# Designing an antibody Fv against a DUF2789 domain-containing protein

The target was a DUF2789 domain-containing protein, possibly a single domain of it.

Target sequence: MEQPVHPFSELFAQLGLPSDEASIRRFIAEHSPLPGDVRLEEAPFWTPAQAQLLREERIDDADWIVTIDQLNIALHTEAEDTGVSAG

Starting Fv: VH: QVQLVQSGAEVKKPGSSVKVSCKASGGTLSDYLISWVRQAPGQGLEWMGGIIPIYGTTNYAQKFQGRVTITADESTSTAYMELSSLRSEDTAVYYCARQHDAIVLRYLPPNLVRVIWGQGTTVTVSS VL: QSALTQPASVSASPGQSITISCTGTSSDMGDDNLLSWYQQHPGKAPKLLIFDVRMRPSGVSHRFSGSKSGNTASLTISGLQAEDEADYYCASFNLDNIEVFGTGTKVTVL

The site comprised helical residues, including F8, E21 to A29 and V66 to A74, and the loops V5 to P7 and T77 to G83. The starting Fv approached it mainly through CDR-H3. Numbering is sequential along each chain, and residues without a VH or VL label belong to the target. All structures and binding effects here came from computation, not experiment.

## 1. VL N97->V

Relative to the parent sequence, the best design at each step, VL N97->V was predicted to be detrimental to binding. This CDR-L3 asparagine had no stable contact with the target, yet with valine the complex could not be placed reliably. The contacts did not explain why.

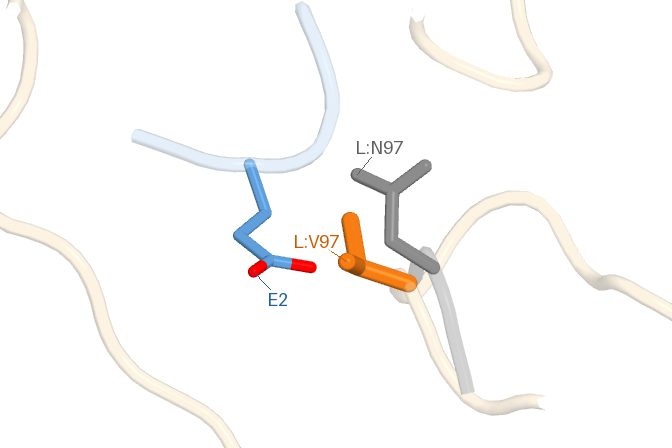
VL N97->V near E2, overlaid on the parent pose, with the old side chain gray, the new one orange and target residues blue. Dashes in these pictures mark polar contacts in a single prediction; the text goes by what most predictions agree on, which may be fewer bonds.

## 2. VH D101->E

VH D101->E was a predicted gain for binding and was carried forward. The CDR-H3 aspartate had hydrogen-bonded to Q70. Glutamate kept that bond and also rested against Q70, so its extra methylene probably improved the fit, even though VH I103 lost contact with F8.

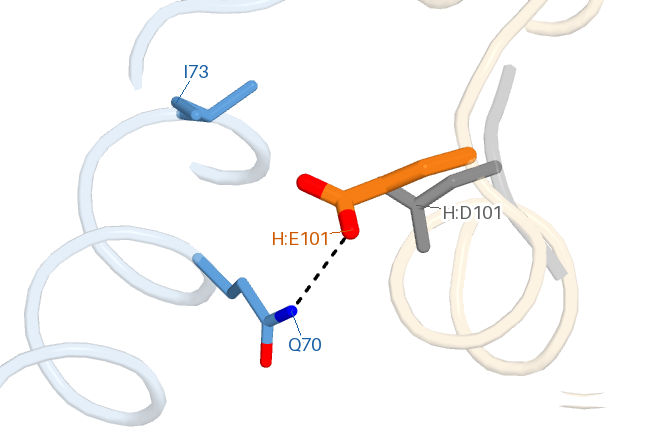
VH D101->E with Q70 and I73.

## 3. VH R98->K

VH R98->K seemed to hurt modelled binding. In the parent sequence, this arginine at the base of CDR-H3 formed a salt bridge with E80. Lysine made no lasting contact, and the pose moved. Charge alone was apparently insufficient without arginine's reach and broad guanidinium group.

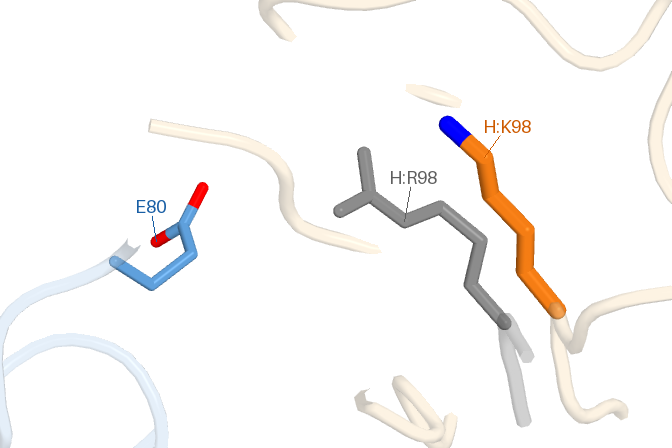
VH R98->K with E80.

## 4. VH I103->Q

VH I103->Q was predicted to be highly beneficial and entered the parent sequence. Isoleucine at this CDR-H3 position had only leaned on Q70. Glutamine hydrogen-bonded to Q70 and to the backbone of H6 and F8, while fitting against P7, F8 and Q70. Its amide, both donor and acceptor, likely satisfied polar groups that a hydrocarbon could not.

Elsewhere, VH Y32 gained a hydrogen bond to E80 and VH Y55 met D69. VH L108 lost a backbone hydrogen bond to R25, and VH P109 left I28.

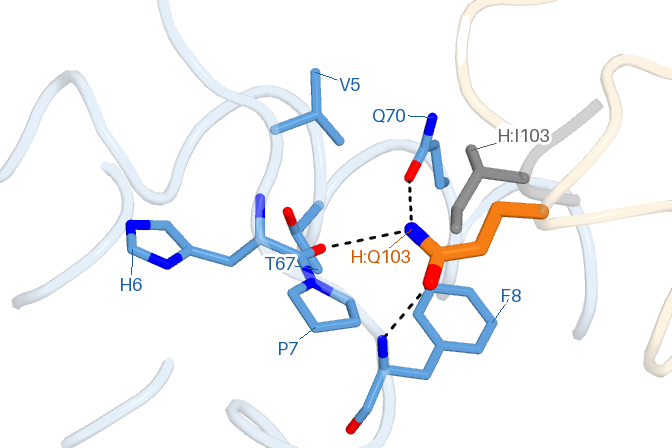
VH I103->Q with H6, P7, F8 and Q70.

## 5. VH L108->P + VL D52->T

VH L108->P + VL D52->T was a large predicted loss for binding. The CDR-H3 leucine had lain against A74 and T77. The CDR-L2 aspartate had formed a salt bridge with R25, though close to the like-charged E21. The candidate had no dependable pose. Proline may have distorted the loop and threonine could not form the salt bridge, but their effects were inseparable.

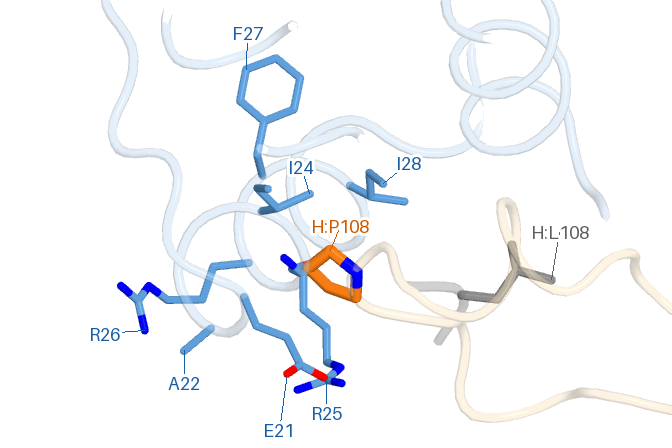
VH L108->P, overlaid on the parent pose, with E21, I24, R25 and I28.

## 6. VH H100->F + VH Y107->F

VH H100->F + VH Y107->F seemed to help computed binding, and both CDR-H3 edits were kept. VH H100 had only grazed T77, whereas phenylalanine settled against it. VH F107 covered the same residues as the tyrosine: F8, E21, I24, R25 and I28.

VH Q1 also reached D81 and VH R114 pressed against E80, while VH R106 came near the like-charged R25. Better nonpolar contact was a plausible cause, but neither edit was tested alone.

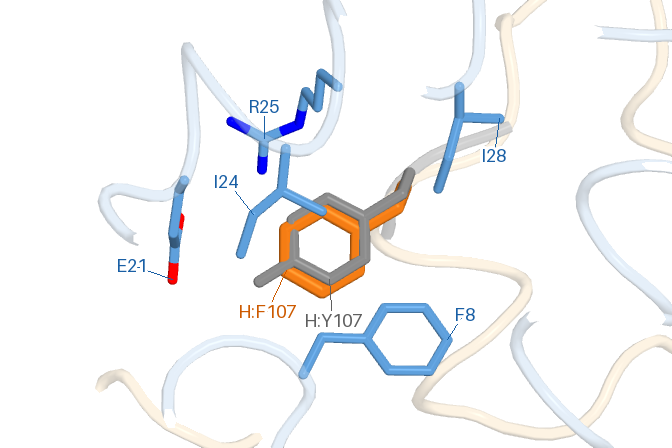
VH Y107->F with F8, E21, I24, R25 and I28.

## 7. VH Q103->I

Against the parent sequence, VH Q103->I was expected to be strongly detrimental. The restored isoleucine touched P7 and Q70 but gave up F8 and the hydrogen bonds to Q70 and the target backbone. The pose changed, and contacts with D69, I73 and D81 fell away. This reversal supported the inference that the position needed glutamine's polar end.

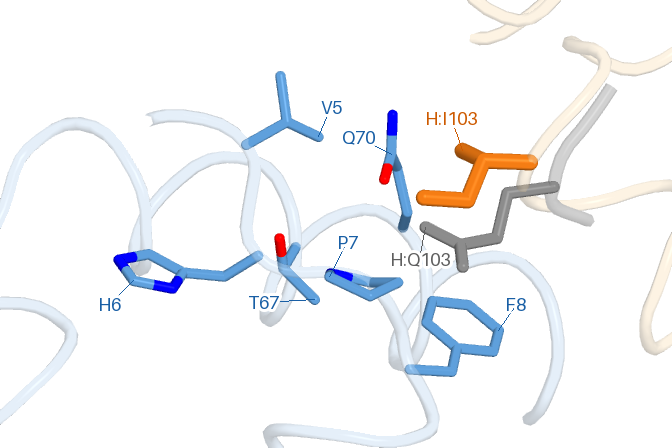
VH Q103->I with H6, P7, F8 and Q70.

## 8. VH Y32->R + VH F107->Y

VH Y32->R + VH F107->Y was binding-neutral in the prediction, so the parent sequence stood. In CDR-H1, arginine traded the tyrosine's hydrogen bond to E80 for glancing contact with I73 and E80, and VH R114 lost its E80 salt bridge. VH Y107 retained phenylalanine's contacts except I28. Either ring appeared acceptable there, although the paired edits could have offset each other.

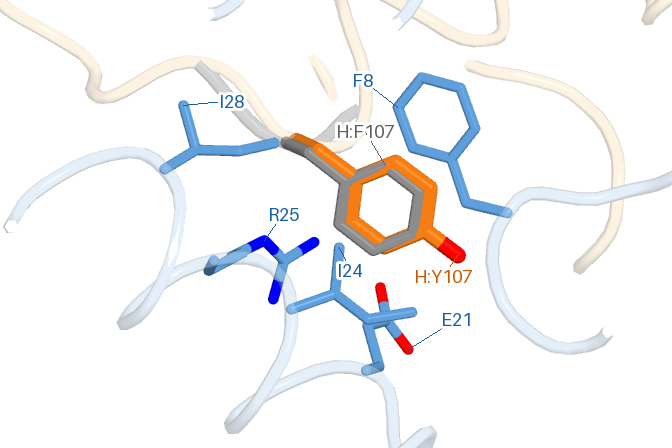
VH F107->Y with F8, E21, I24, R25 and I28.

## 9. VH I54->R

VH I54->R seemed not to matter for predicted binding and was not kept. The CDR-H2 isoleucine had no persistent contact, while arginine formed a salt bridge with D69. However, VH Q1 left D81 and VH V104 left I73. Those losses, or the cost of desolvating the charges, may have cancelled the benefit.

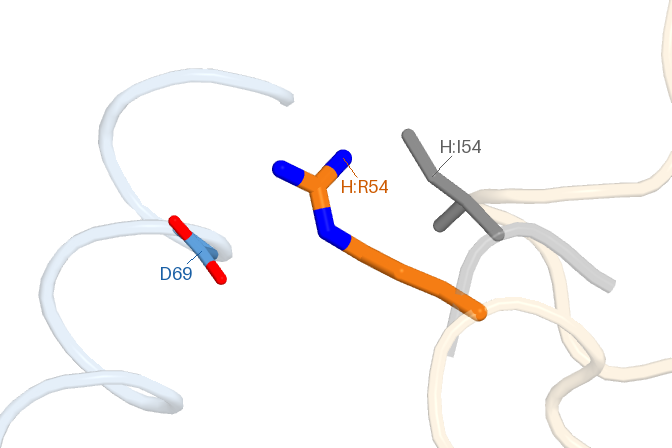
VH I54->R with D69.

## 10. VL D96->E

VL D96->E was predicted to be neutral relative to the parent sequence, which remained unchanged. The CDR-L3 aspartate had brushed V5, and glutamate brushed E2 and Q3 instead. Neither acid found a firm partner along the target's N-terminus.

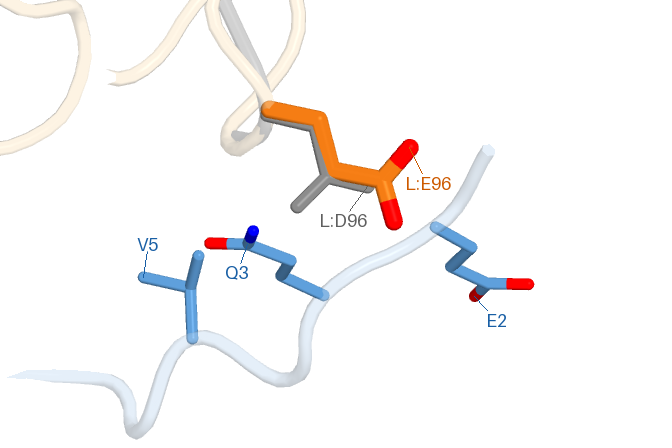
VL D96->E with E2, Q3 and V5.

## 11. VH D31->L

VH D31->L was a computed loss for binding. Both side chains at this CDR-H1 position lay against I73, and VH F100 now reached it too. But the Fv moved, losing the VH R98 salt bridge to E80 and contacts with D69 and D81. A more hydrophobic partner for I73 apparently did not repay that disruption.

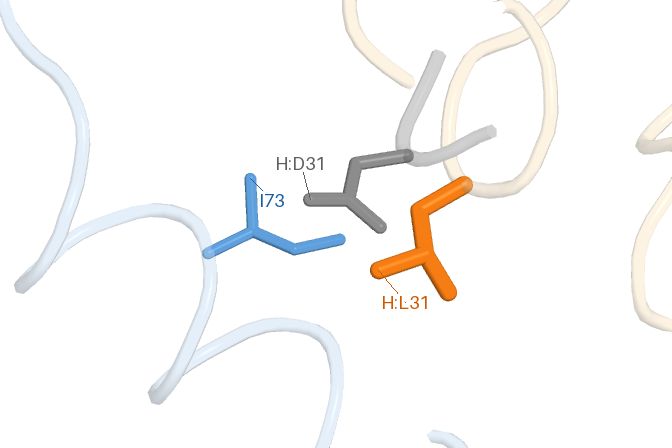
VH D31->L with I73.

## 12. VH E101->P

VH E101->P seemed to hurt modelled binding badly. Proline still touched Q70 but could not make the hydrogen bond that aspartate and glutamate had both supplied. The pose shifted, and VH L108 came away from A74. The missing bond and a constrained CDR-H3 backbone were both plausible causes.

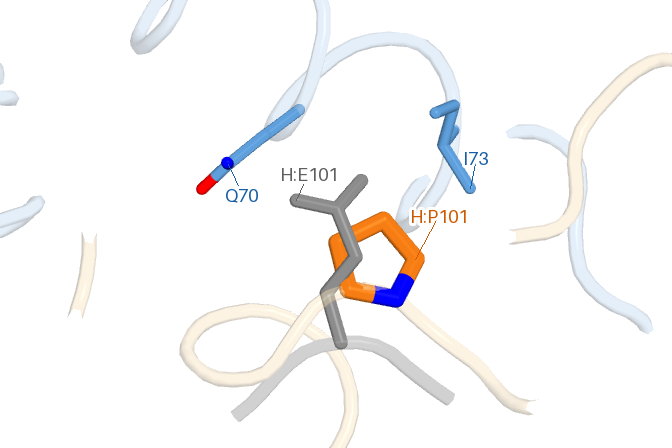
VH E101->P with Q70 and I73.

## 13. VH Y32->D + VH R114->K

VH Y32->D + VH R114->K was predicted to be far worse for binding than the parent sequence. Aspartate lost the tyrosine's hydrogen bond to E80 and only skimmed I73. The CDR-H3 arginine had formed a salt bridge with E80 and a hydrogen bond to the E78 backbone, whereas lysine held neither. The Fv also moved.

Candidate 8 had tolerated losing both E80 bonds, so the added negative charge near this acidic loop or the lost backbone bond may have mattered more. Neither edit could be blamed alone.

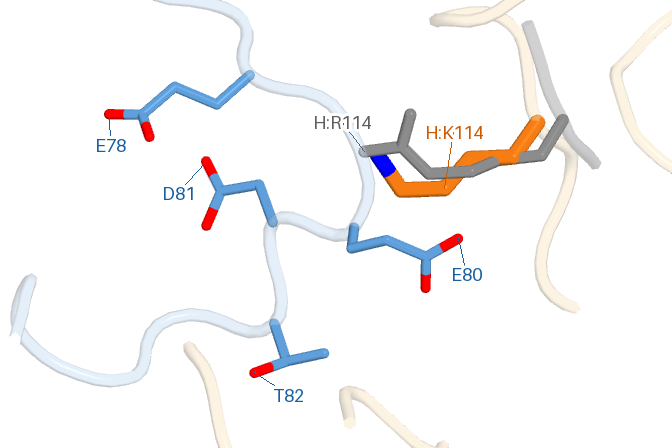
VH R114->K with E78, E80, D81 and T82.

## 14. VH Y55->R

VH Y55->R was a predicted gain for binding and joined the parent sequence. The CDR-H2 tyrosine had rested on D69, while arginine lay against V66. Positive charge may have suited this acidic neighborhood, but no salt bridge appeared, so the contacts explained the gain only in part.

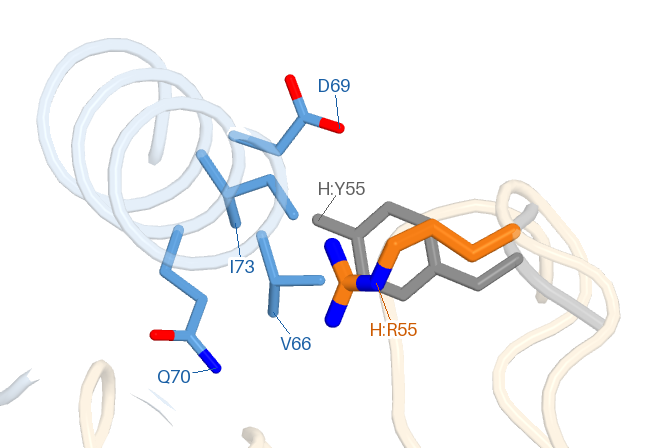
VH Y55->R with V66, D69, Q70 and I73.

## 15. VH P109->F

VH P109->F seemed to hurt computed binding severely. Both residues contacted A29, and VH F107 even gained contact with I28, so the contacts offered no clear cause. Proline may have held CDR-H3 in shape, or the aromatic ring may have been too bulky.

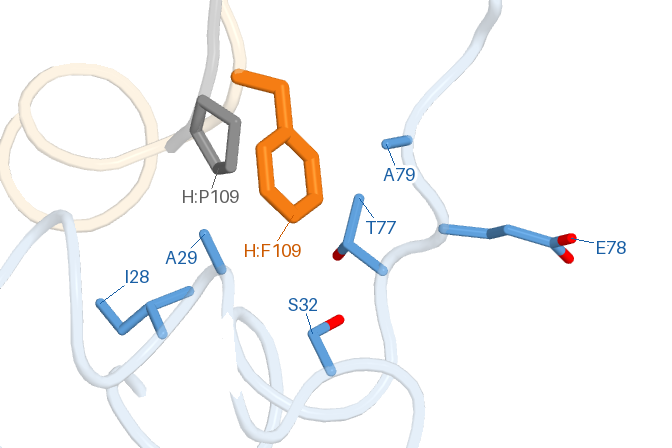
VH P109->F with I28, A29, S32 and T77.

## 16. VH L112->D + VL L95->T

Compared with the parent sequence, VH L112->D + VL L95->T was expected to be very detrimental. The CDR-H3 leucine had covered T77 and A79, while the CDR-L3 leucine had only a marginal contact with V5. No reliable pose emerged. An acid replacing a nonpolar contact beside E78 and E80 was a likely problem, but the VL edit could have contributed.

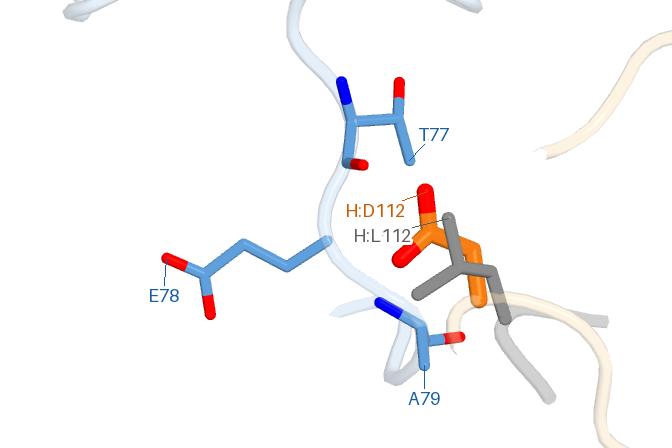
VH L112->D with T77, E78 and A79.

## What the predictions favored

The best design was candidate 14, carrying VH Y55->R + H100->F + D101->E + I103->Q + Y107->F, with VL unchanged. Its predicted binding was far better than at the start, and its interface was modelled with confidence.

Final Fv: VH: QVQLVQSGAEVKKPGSSVKVSCKASGGTLSDYLISWVRQAPGQGLEWMGGIIPIRGTTNYAQKFQGRVTITADESTSTAYMELSSLRSEDTAVYYCARQFEAQVLRFLPPNLVRVIWGQGTTVTVSS VL: QSALTQPASVSASPGQSITISCTGTSSDMGDDNLLSWYQQHPGKAPKLLIFDVRMRPSGVSHRFSGSKSGNTASLTISGLQAEDEADYYCASFNLDNIEVFGTGTKVTVL

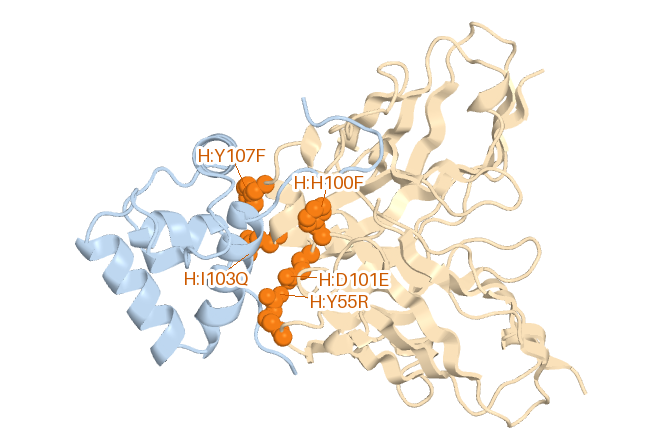
The final complex, with the target pale blue, the binder pale orange and side chains differing from the start as orange spheres.

The predictions favored a CDR-H3 with polar anchors at Q70: glutamine at VH 103, which also bonded to the H6 and F8 backbone, and glutamate at VH 101. Around them, the best design placed an aromatic ring at VH 107 over F8 and I24, and nonpolar side chains at VH 100, 104, 108 and 112 along I73 to A79. It paired VH R98 and VH R114 with E80, VH R106 with E21, and VL D52 with R25. Arginine at VH 55, proline at VH 109 and aspartate at VH 31 each outperformed the alternative tried.

The predictions disfavored removing the hydrogen bonds to Q70, replacing VH R98 with lysine, and adding or removing proline in CDR-H3. Paired edits suggested, less firmly, avoiding new acids near E78 and E80. Even VL N97, without a stable contact, was better left alone, and a new salt bridge to D69 brought no predicted benefit.